The starting design was an antibody Fv directed at a bacterial ribosome-associated protein. Every structure and binding outcome described here came from computation, with nothing tested experimentally.

Target: MTDEGAASGEPLRLDQFLKLSGVVDSGGHAKVLIQSGEVKVNGETETRRRRKLAGGETVELGGKRMTVPPQPL

Starting design: VH: EVQLQQSGPELVKPGASVKISCKASGYTFTKFTMNWVKQSPEKSLEWIGEMFPGLGYATYNQNFKAKATLTVDQSSSTAYMQLKSLTSEDSAVYYCARLSLLNPDTVAFGMDVWGTGTTVTVSS VL: DIQMTQSPASLSASVGATVTITCRTSENVSNSLAWYQQRQGKSPQLLVYAADNLGDGVPSRFSGSGSGTQYSLKINSLQSEDVARYYCQHLFTPPYTFGGGTQLEIK

The predicted pose of the binder on its target:
């Protein structure tokens, strides 16, 4: 697995992760889905769109389960 | 028009490495993931891994972690896959494929655009 | 890894027939199931996503169905251009495995 070109060192927020991973159309859609309780982090519903994510955490939306990449991004 | 143009066929010796390119056009490169798929001569398909160009990292099928390295060049909208330590088992057609959110209401995905394919032949 | 059992491995039918290809998964994939068509010498093309949604430009004679661990692709009014190899794929959790494929022929 390659981390070359890894992010700035600031943790990804949940809304940023959803947007950058290609699972939502926009930040506005990410906000709506998160705040309506459609997103789980580590198996638990998460409603805070600015929740900071660490490498290895799981994010689930609909039928898709994703793993946050290793730190740092 | 959305297109994924792959580099041409490779004939290589065992033990060598190859780097396959996949040039994307017609869409915003960083807003979709890029996947790679191996098609064996027996026509089986294996998912190799997924590159997240907007996040700058990749995830891999465990069976390919020692074989493949996925990278991107955002400035040229090009994804790359390097295959190393080639053996005859690696002779195959390799595809890149874009994963797209096809219905935002149901959060439904599909690999809606596939590359042109790159044939790799490892001669013994 | 989620195992994908696709059947039949090959299928022969007349123009105008209805055919069904099935895909069983070793665990629930929550309708994250796609179908692809690959004509000889061509790249795969998306037919169905999320179990029952047609891809853009796909003729309405194709349909997908299923849930949980059992999914199907149906082709009504089979046409000669439908000669191809068909694959299911789950997109639930990596690795995103494919079924073994089904070769469709016209008899």
């Amino acid at each position: 697995m390659t981390d070359e070109g890894a992010a700035s060192g600031e943790p990804l927020r949940l809304d940023q992760f959803l947007k950058l991973s290609g699972v939502v159309d926009s930040g506005g859609h990410a906000k709506v889905l998160i705040q309506s309780g459609e997103v789980k982090v580590n198996g638990e519903t998460e409603t805070r769109r600015r929740r900071k994510l660490a490498g290895g955490e799981t994010v689930e939306l609909g039928g898709k389960r994703m793993t946050v990449p290793p730190q740092p991004l | 028009e959305v297109q994924l143009q792959q580099s041409g066929p490779e004939l290589v010796k065992p033990g060598a490495s190859v780097k396959i390119s996949c040039k994307a056009s017609g869409y915003t490169f960083t807003k979709f993931t890029m996947n790679w798929v191996k098609q064996s001569p027996e026509k089986s398909l294996e998912w190799i891994g997924e590159m997240f160009p907007g996040l700058g990292y990749a995830t891999y099928n465990q069976n390919f972690k020692a074989k493949a390295t996925l990278t991107v060049d955002q400035s040229s909208s090009t994804a790359y896959m390097q295959l190393k330590s080639l053996t005859s088992e690696d002779s195959a057609v390799y595809y890149c494929a874009r994963l797209s959110l096809l219905n935002p209401d149901t959060v439904a995905f599909g690999m809606d655009v596939w590359g042109t394919g790159t044939t790799v032949t490892v001669s013994s | 890894d989620i195992q994908m059992t696709q059947s039949p491995a090959s299928l022969s039918a007349s123009v105008g027939a209805t055919v069904t290809i099935t895909c069983r998964t070793s665990e629930n994939v929550s309708n994250s199931l796609a179908w692809y068509q690959q004509r000889q010498g061509k790249s795969p093309q998306l037919l169905v996503y999320a179990a029952d949604n047609l891809g853009d430009g796909v003729p309405s004679r194709f349909s997908g169905s299923g849930s949980g661990t059992q999914y199907s692709l149906k082709i009504n009014s089979l046409q000669s251009e439908d000669v191809a190899r068909y694959y299911c794929q789950h997109l639930f959790t990596p690795p995103y495995t494919f079924g073994g494929g089904t070769q469709l022929e016209i008899k």

Numbering ran sequentially along each chain, without an antibody numbering scheme. In CDR-H2, VH F52 and L55 rested against the target helix bearing F17, L20 and S21, while VH Y57 reached target T67 and P69. In CDR-H3, VH P104 met target H29, VH V107 met target L61, and VH F109 lay against target V23 and K64. CDR-L3 ran beside target G63 to R65 through VL F92, T93 and Y96, the last hydrogen bonding to target K64.

Each step made one replacement in the incumbent, the best design up to that point, and was judged against it.

## Step 1: VH F109->Y

VH F109->Y added a hydroxyl to the CDR-H3 ring lying against target V23 and K64. Predicted binding was weaker, and the starting design stayed. The variant could not be placed reliably on the target, so any cost of burying the hydroxyl in this setting remained conjecture.

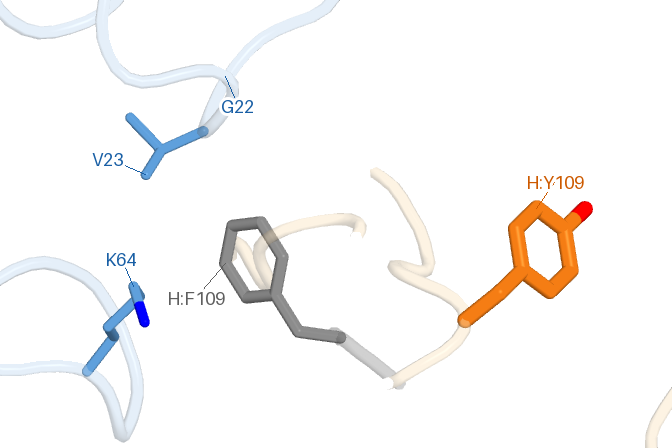
VH F109->Y overlaid on the earlier pose near target G22, V23 and K64, with the old side chain gray, the new one orange and target residues blue. In every panel, a dashed line is a polar contact in that particular model; the text counts only contacts that most of the models share.

## Step 2: VL F92->D

VL F92 covered target G63 and made a backbone-to-backbone hydrogen bond with target R65. With VL F92->D, the design was predicted to bind far worse and was dropped. No dependable binding geometry emerged. Aspartate might seem suited to the nearby target K64 and R65, but it probably could not replace a broad nonpolar ring over glycine, and burying its charge would be costly.

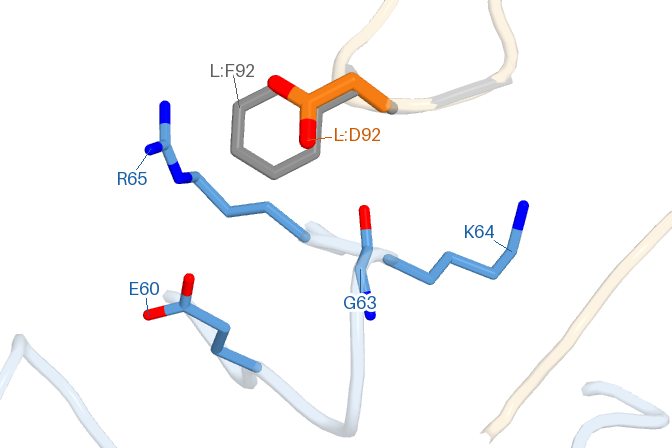
VL F92->D overlaid on the earlier pose, with target E60, G63, K64 and R65.

## Step 3: VH E50->Y

VH E50->Y exchanged a CDR-H2 acid that only grazed target K64 for a large aromatic. The replacement was computed to be strongly unfavorable and was discarded. The variant's position on the target was uncertain. Losing a negative charge near the lysine, crowding the site, or both could have been responsible.

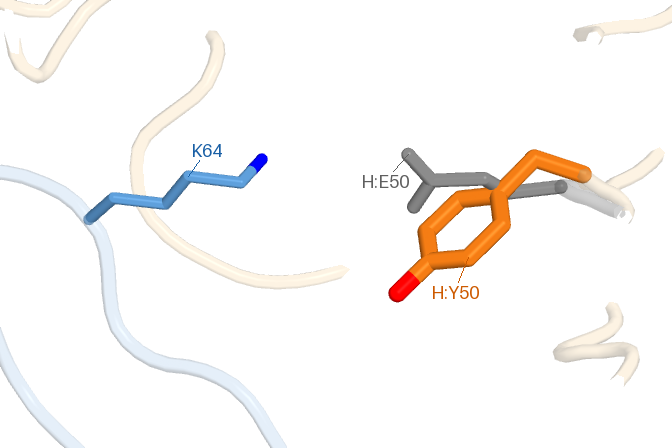
VH E50->Y overlaid on the earlier pose beside target K64.

## Step 4: VH A58->L

VH A58->L enlarged a CDR-H2 residue that had no consistent contact with the target. Predicted binding became much weaker, leaving the incumbent unchanged. The model gave no trustworthy arrangement, and contacts did not explain the loss. Leucine may have disturbed the loop that presented VH L55 and Y57.

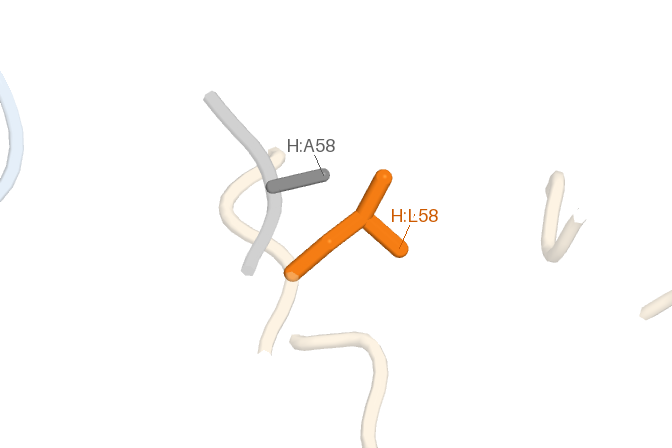
VH A58->L, with no target residue near enough to be drawn.

## Step 5: VH F109->H

VH F109->H put a smaller, more polar ring against target V23 and K64. This variant was predicted to bind worse and was set aside. Its docking was unresolved, but histidine plausibly offered too little nonpolar surface for the valine and the hydrocarbon stem of the lysine.

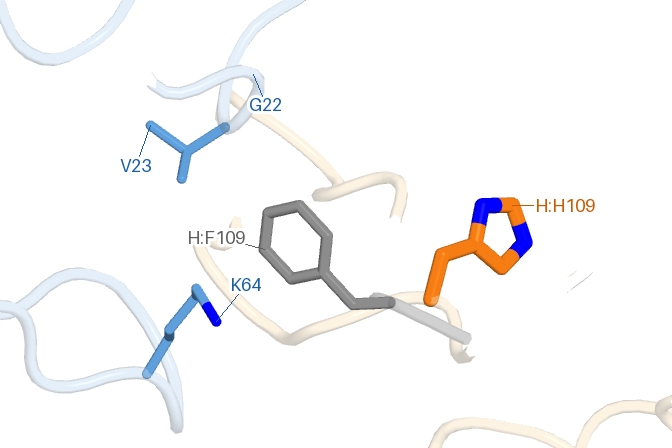
VH F109->H overlaid on the earlier pose near target G22, V23 and K64.

## Step 6: VH V107->I

VH V107->I lengthened the CDR-H3 side chain touching target L61 by one carbon. Predicted binding was essentially unchanged, so valine stayed. Isoleucine reached target G62 as well as L61, but VH Y57 lost its hydrogen bond to the backbone of target T67, and VH P104 left target H29. The local gain may have been offset by these losses.

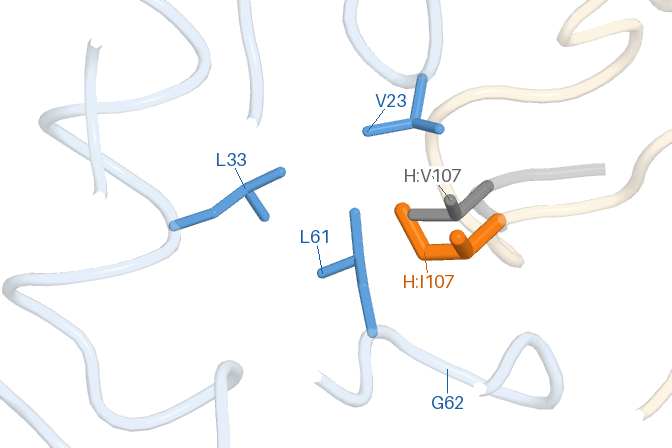
VH V107->I with target V23, L33, L61 and G62.

## Step 7: VH L55->S

VH L55 nestled against target F17, L20 and S21, and VH L55->S made it small and polar. The design was predicted to bind much worse and was not kept. No convincing complex was obtained. Serine probably left the largely hydrophobic face of this helix uncovered.

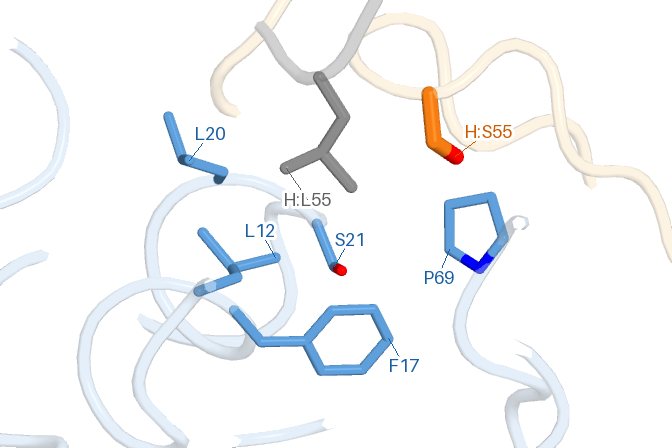
VH L55->S with target L12, F17, L20, S21 and P69.

## Step 8: VH P104->R

VH P104->R placed a long, positively charged side chain in CDR-H3, where proline had touched target H29. Predicted binding was stronger, and this variant became the incumbent.

Arginine kept the H29 contact and extended to target D25, forming a salt bridge. Elsewhere, VH Y57 gained contact with target P70 and gave up its hydrogen bond to the target T67 backbone. A positive charge near the aspartate was a likely source of the gain, although removing proline also freed the loop's backbone.

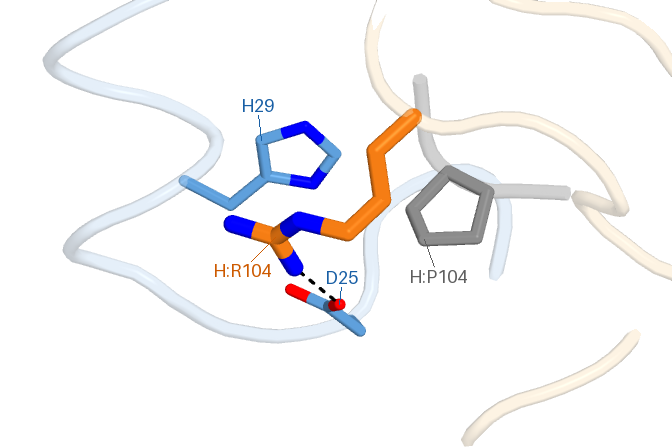
VH P104->R with target D25 and H29.

## Step 9: VH F109->Y

VH F109->Y was tried again, now alongside VH R104, with the phenylalanine still against target V23 and K64. The replacement was computed to be about neutral and was not adopted.

Tyrosine preserved both contacts and hydrogen bonded to the backbone of target V23, while VH L101 came to touch target V24. The new bond may only have repaid the cost of taking the hydroxyl out of water. The contrast with step 1 suggested that tolerance for tyrosine depended on the rest of the loop.

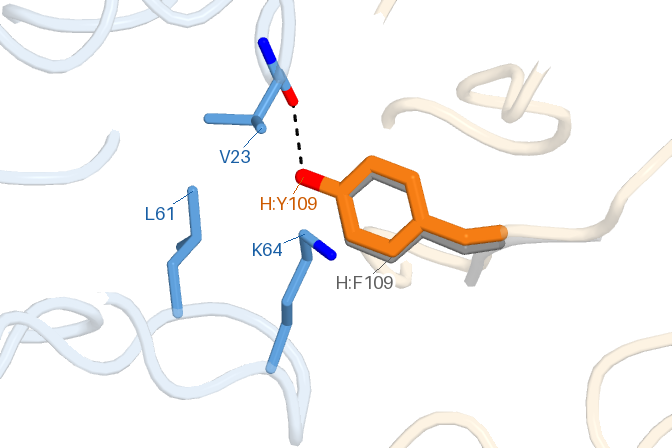
VH F109->Y with target V23, L61 and K64.

## Step 10: VH Y57->V

VH Y57 lay across target P69 and P70, and VH Y57->V swapped its ring for a short branched side chain. The variant was predicted to bind worse, so tyrosine remained. Valine touched P69 but no longer P70. Aromatic faces stack well on proline rings, and valine was probably too small to span the pair.

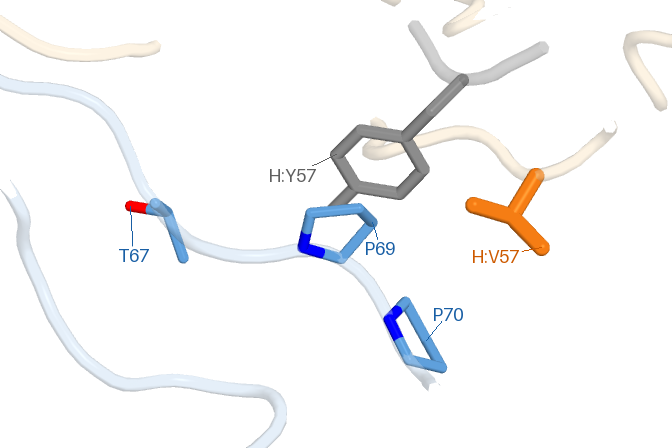
VH Y57->V with target T67, P69 and P70.

## Step 11: VH F109->L

VH F109->L kept the residue against target V23 and K64 hydrophobic but removed its ring. This was computed to be unfavorable, and the incumbent held. Leucine retained K64 and lost V23. Together with the histidine and tyrosine results, this suggested that the site needed the reach and nonpolar face of a six-membered ring.

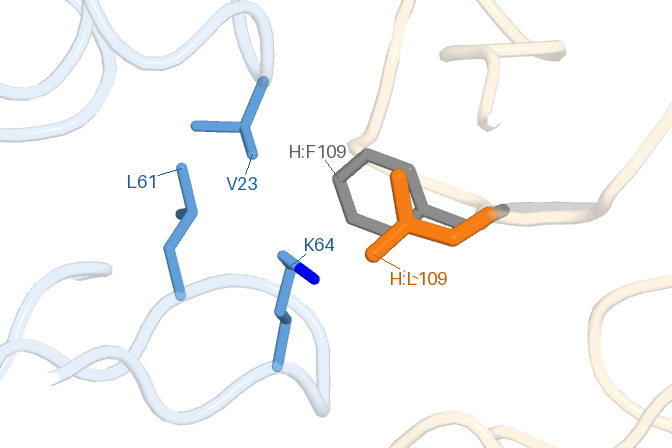
VH F109->L with target V23, L61 and K64.

## Step 12: VH Y57->H

VH Y57->H offered target P69 and P70 a smaller aromatic in place of the tyrosine covering them. Predicted binding weakened, and the replacement was rejected. Like valine, histidine held only P69. VH F52 also lost a contact it had been making with target M66. Ring size therefore seemed to matter beyond aromatic character alone.

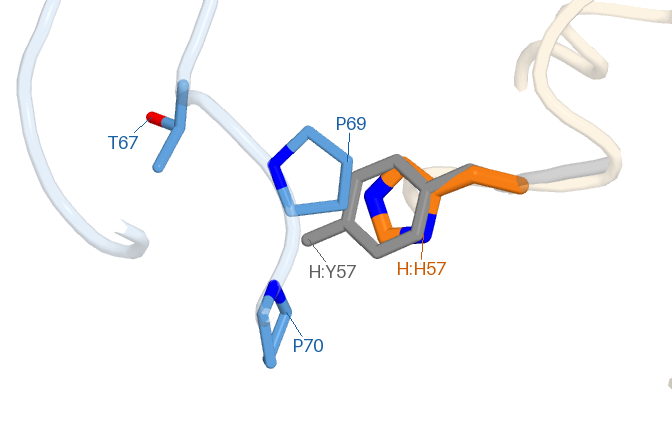
VH Y57->H with target T67, P69 and P70.

## Step 13: VH T30->S

VH T30->S removed a methyl group from a CDR-H1 residue that just brushed target L20 and G22. The two designs were predicted to bind about equally, and threonine was retained. Serine made the same faint contacts, while VL T93 lost touch with target R65. The methyl apparently contributed little at this edge of the interface.

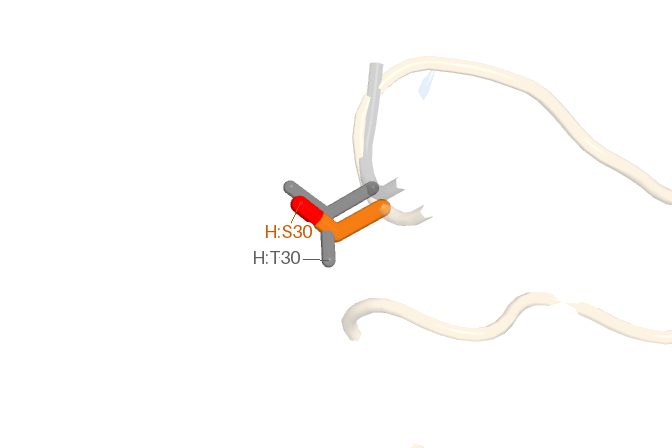
VH T30->S, with no target residue close enough to appear.

## Step 14: VH V107->P

In the incumbent, VH V107 touched target L33, L61 and G62. The replacement VH V107->P was computed to be favorable and was carried forward with VH R104.

Proline kept L33 and L61 and exchanged G62 for target E38. VH F109 picked up target G62, and VL S32 settled against target G63, hydrogen bonding to its backbone. The contacts of VH F52 with target M66 and VL T93 with target R65 were lost. Since the larger isoleucine had brought no gain earlier, proline probably helped by shaping CDR-H3 while preserving a nonpolar surface.

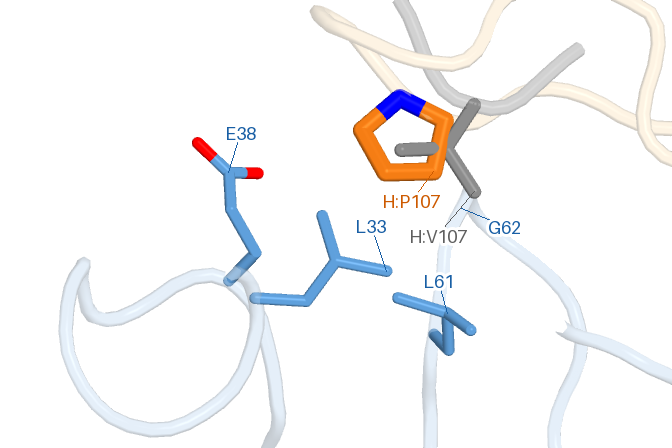
VH V107->P with target L33, E38, L61 and G62.

## Step 15: VH R104->K

VH R104 touched target D25 and H29, forming a salt bridge with the first and a hydrogen bond from its own backbone to the second. VH R104->K, which kept the charge, left predicted binding about level, and arginine stayed.

Lysine only skimmed D25, without the salt bridge or the H29 contacts, while VH L55 gained a backbone-to-backbone hydrogen bond with target L20. That bond may have compensated, or a nearby positive charge may have sufficed. The salt bridge itself did not appear essential.

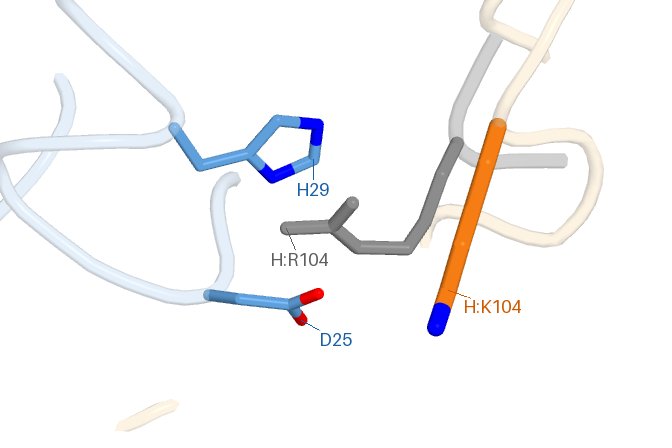
VH R104->K with target D25 and H29.

## Step 16: VH T33->P

VH T33->P altered a CDR-H1 residue in marginal contact with target S21, G22 and V23. The variant was predicted to bind better and took over as the incumbent.

Proline sat firmly against target G22. VH F52 regained target M66 and VL T93 regained target R65, although VH K31 lost a hydrogen bond to the target D25 backbone and VH L55 lost contact with target L73. Glycine's lack of a side chain likely let the compact ring approach closely, and a stiffer loop may have helped.

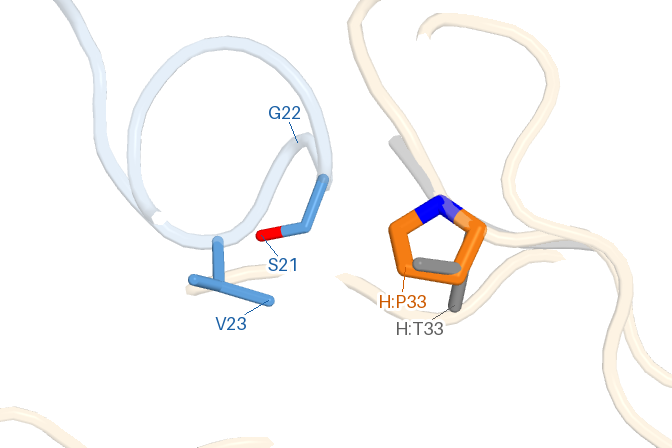
VH T33->P with target S21, G22 and V23.

## The resulting design

The best design carried VH T33->P, P104->R and V107->P, with VL unchanged. It was predicted to bind far better than the starting design, and its interface was modelled with confidence.

Final design: VH: EVQLQQSGPELVKPGASVKISCKASGYTFTKFPMNWVKQSPEKSLEWIGEMFPGLGYATYNQNFKAKATLTVDQSSSTAYMQLKSLTSEDSAVYYCARLSLLNRDTPAFGMDVWGTGTTVTVSS VL: DIQMTQSPASLSASVGATVTITCRTSENVSNSLAWYQQRQGKSPQLLVYAADNLGDGVPSRFSGSGSGTQYSLKINSLQSEDVARYYCQHLFTPPYTFGGGTQLEIK

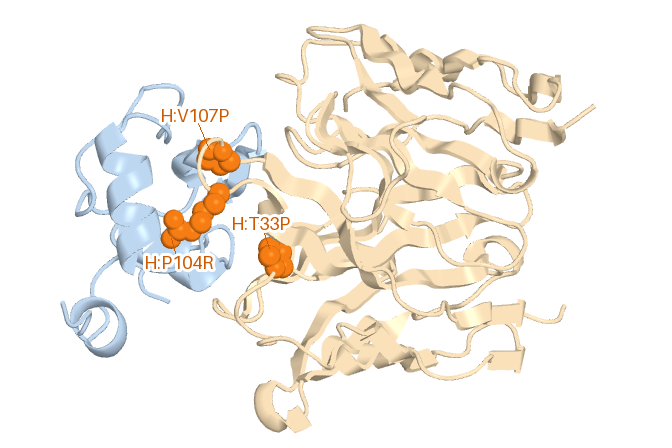
The whole final complex, with the target pale blue, the binder pale orange and side chains that differ from the start as orange spheres.

## What the predictions favored

The predictions favored nonpolar cover for the target's hydrophobic patches: leucine at VH 55 for target F17, L20 and S21, tyrosine at VH 57 for target P69 and P70, and phenylalanine at VH 109 for target V23, L61 and K64. VH F52 added cover for target S21 and M66. Proline was preferred at VH 33, against target G22, and at VH 107, against target L33 and L61.

Charge was favored where it met an opposite charge, with arginine or lysine at VH 104 near target D25 and glutamate at VH 50, which formed a salt bridge with target K64 in the final model. That lysine was also flanked by VH L99 and hydrogen bonded to VL Y96. VL F92 covered target G63 and R65, supported by VL S32 and T93.

The replacements to avoid, by these predictions, were smaller or more polar side chains at VH 55, VH 57 and VL 92, histidine or leucine at VH 109, and added bulk such as tyrosine at VH 50 or leucine at VH 58. An extra hydroxyl at VH 109 was neutral at best, even when it found a hydrogen bond.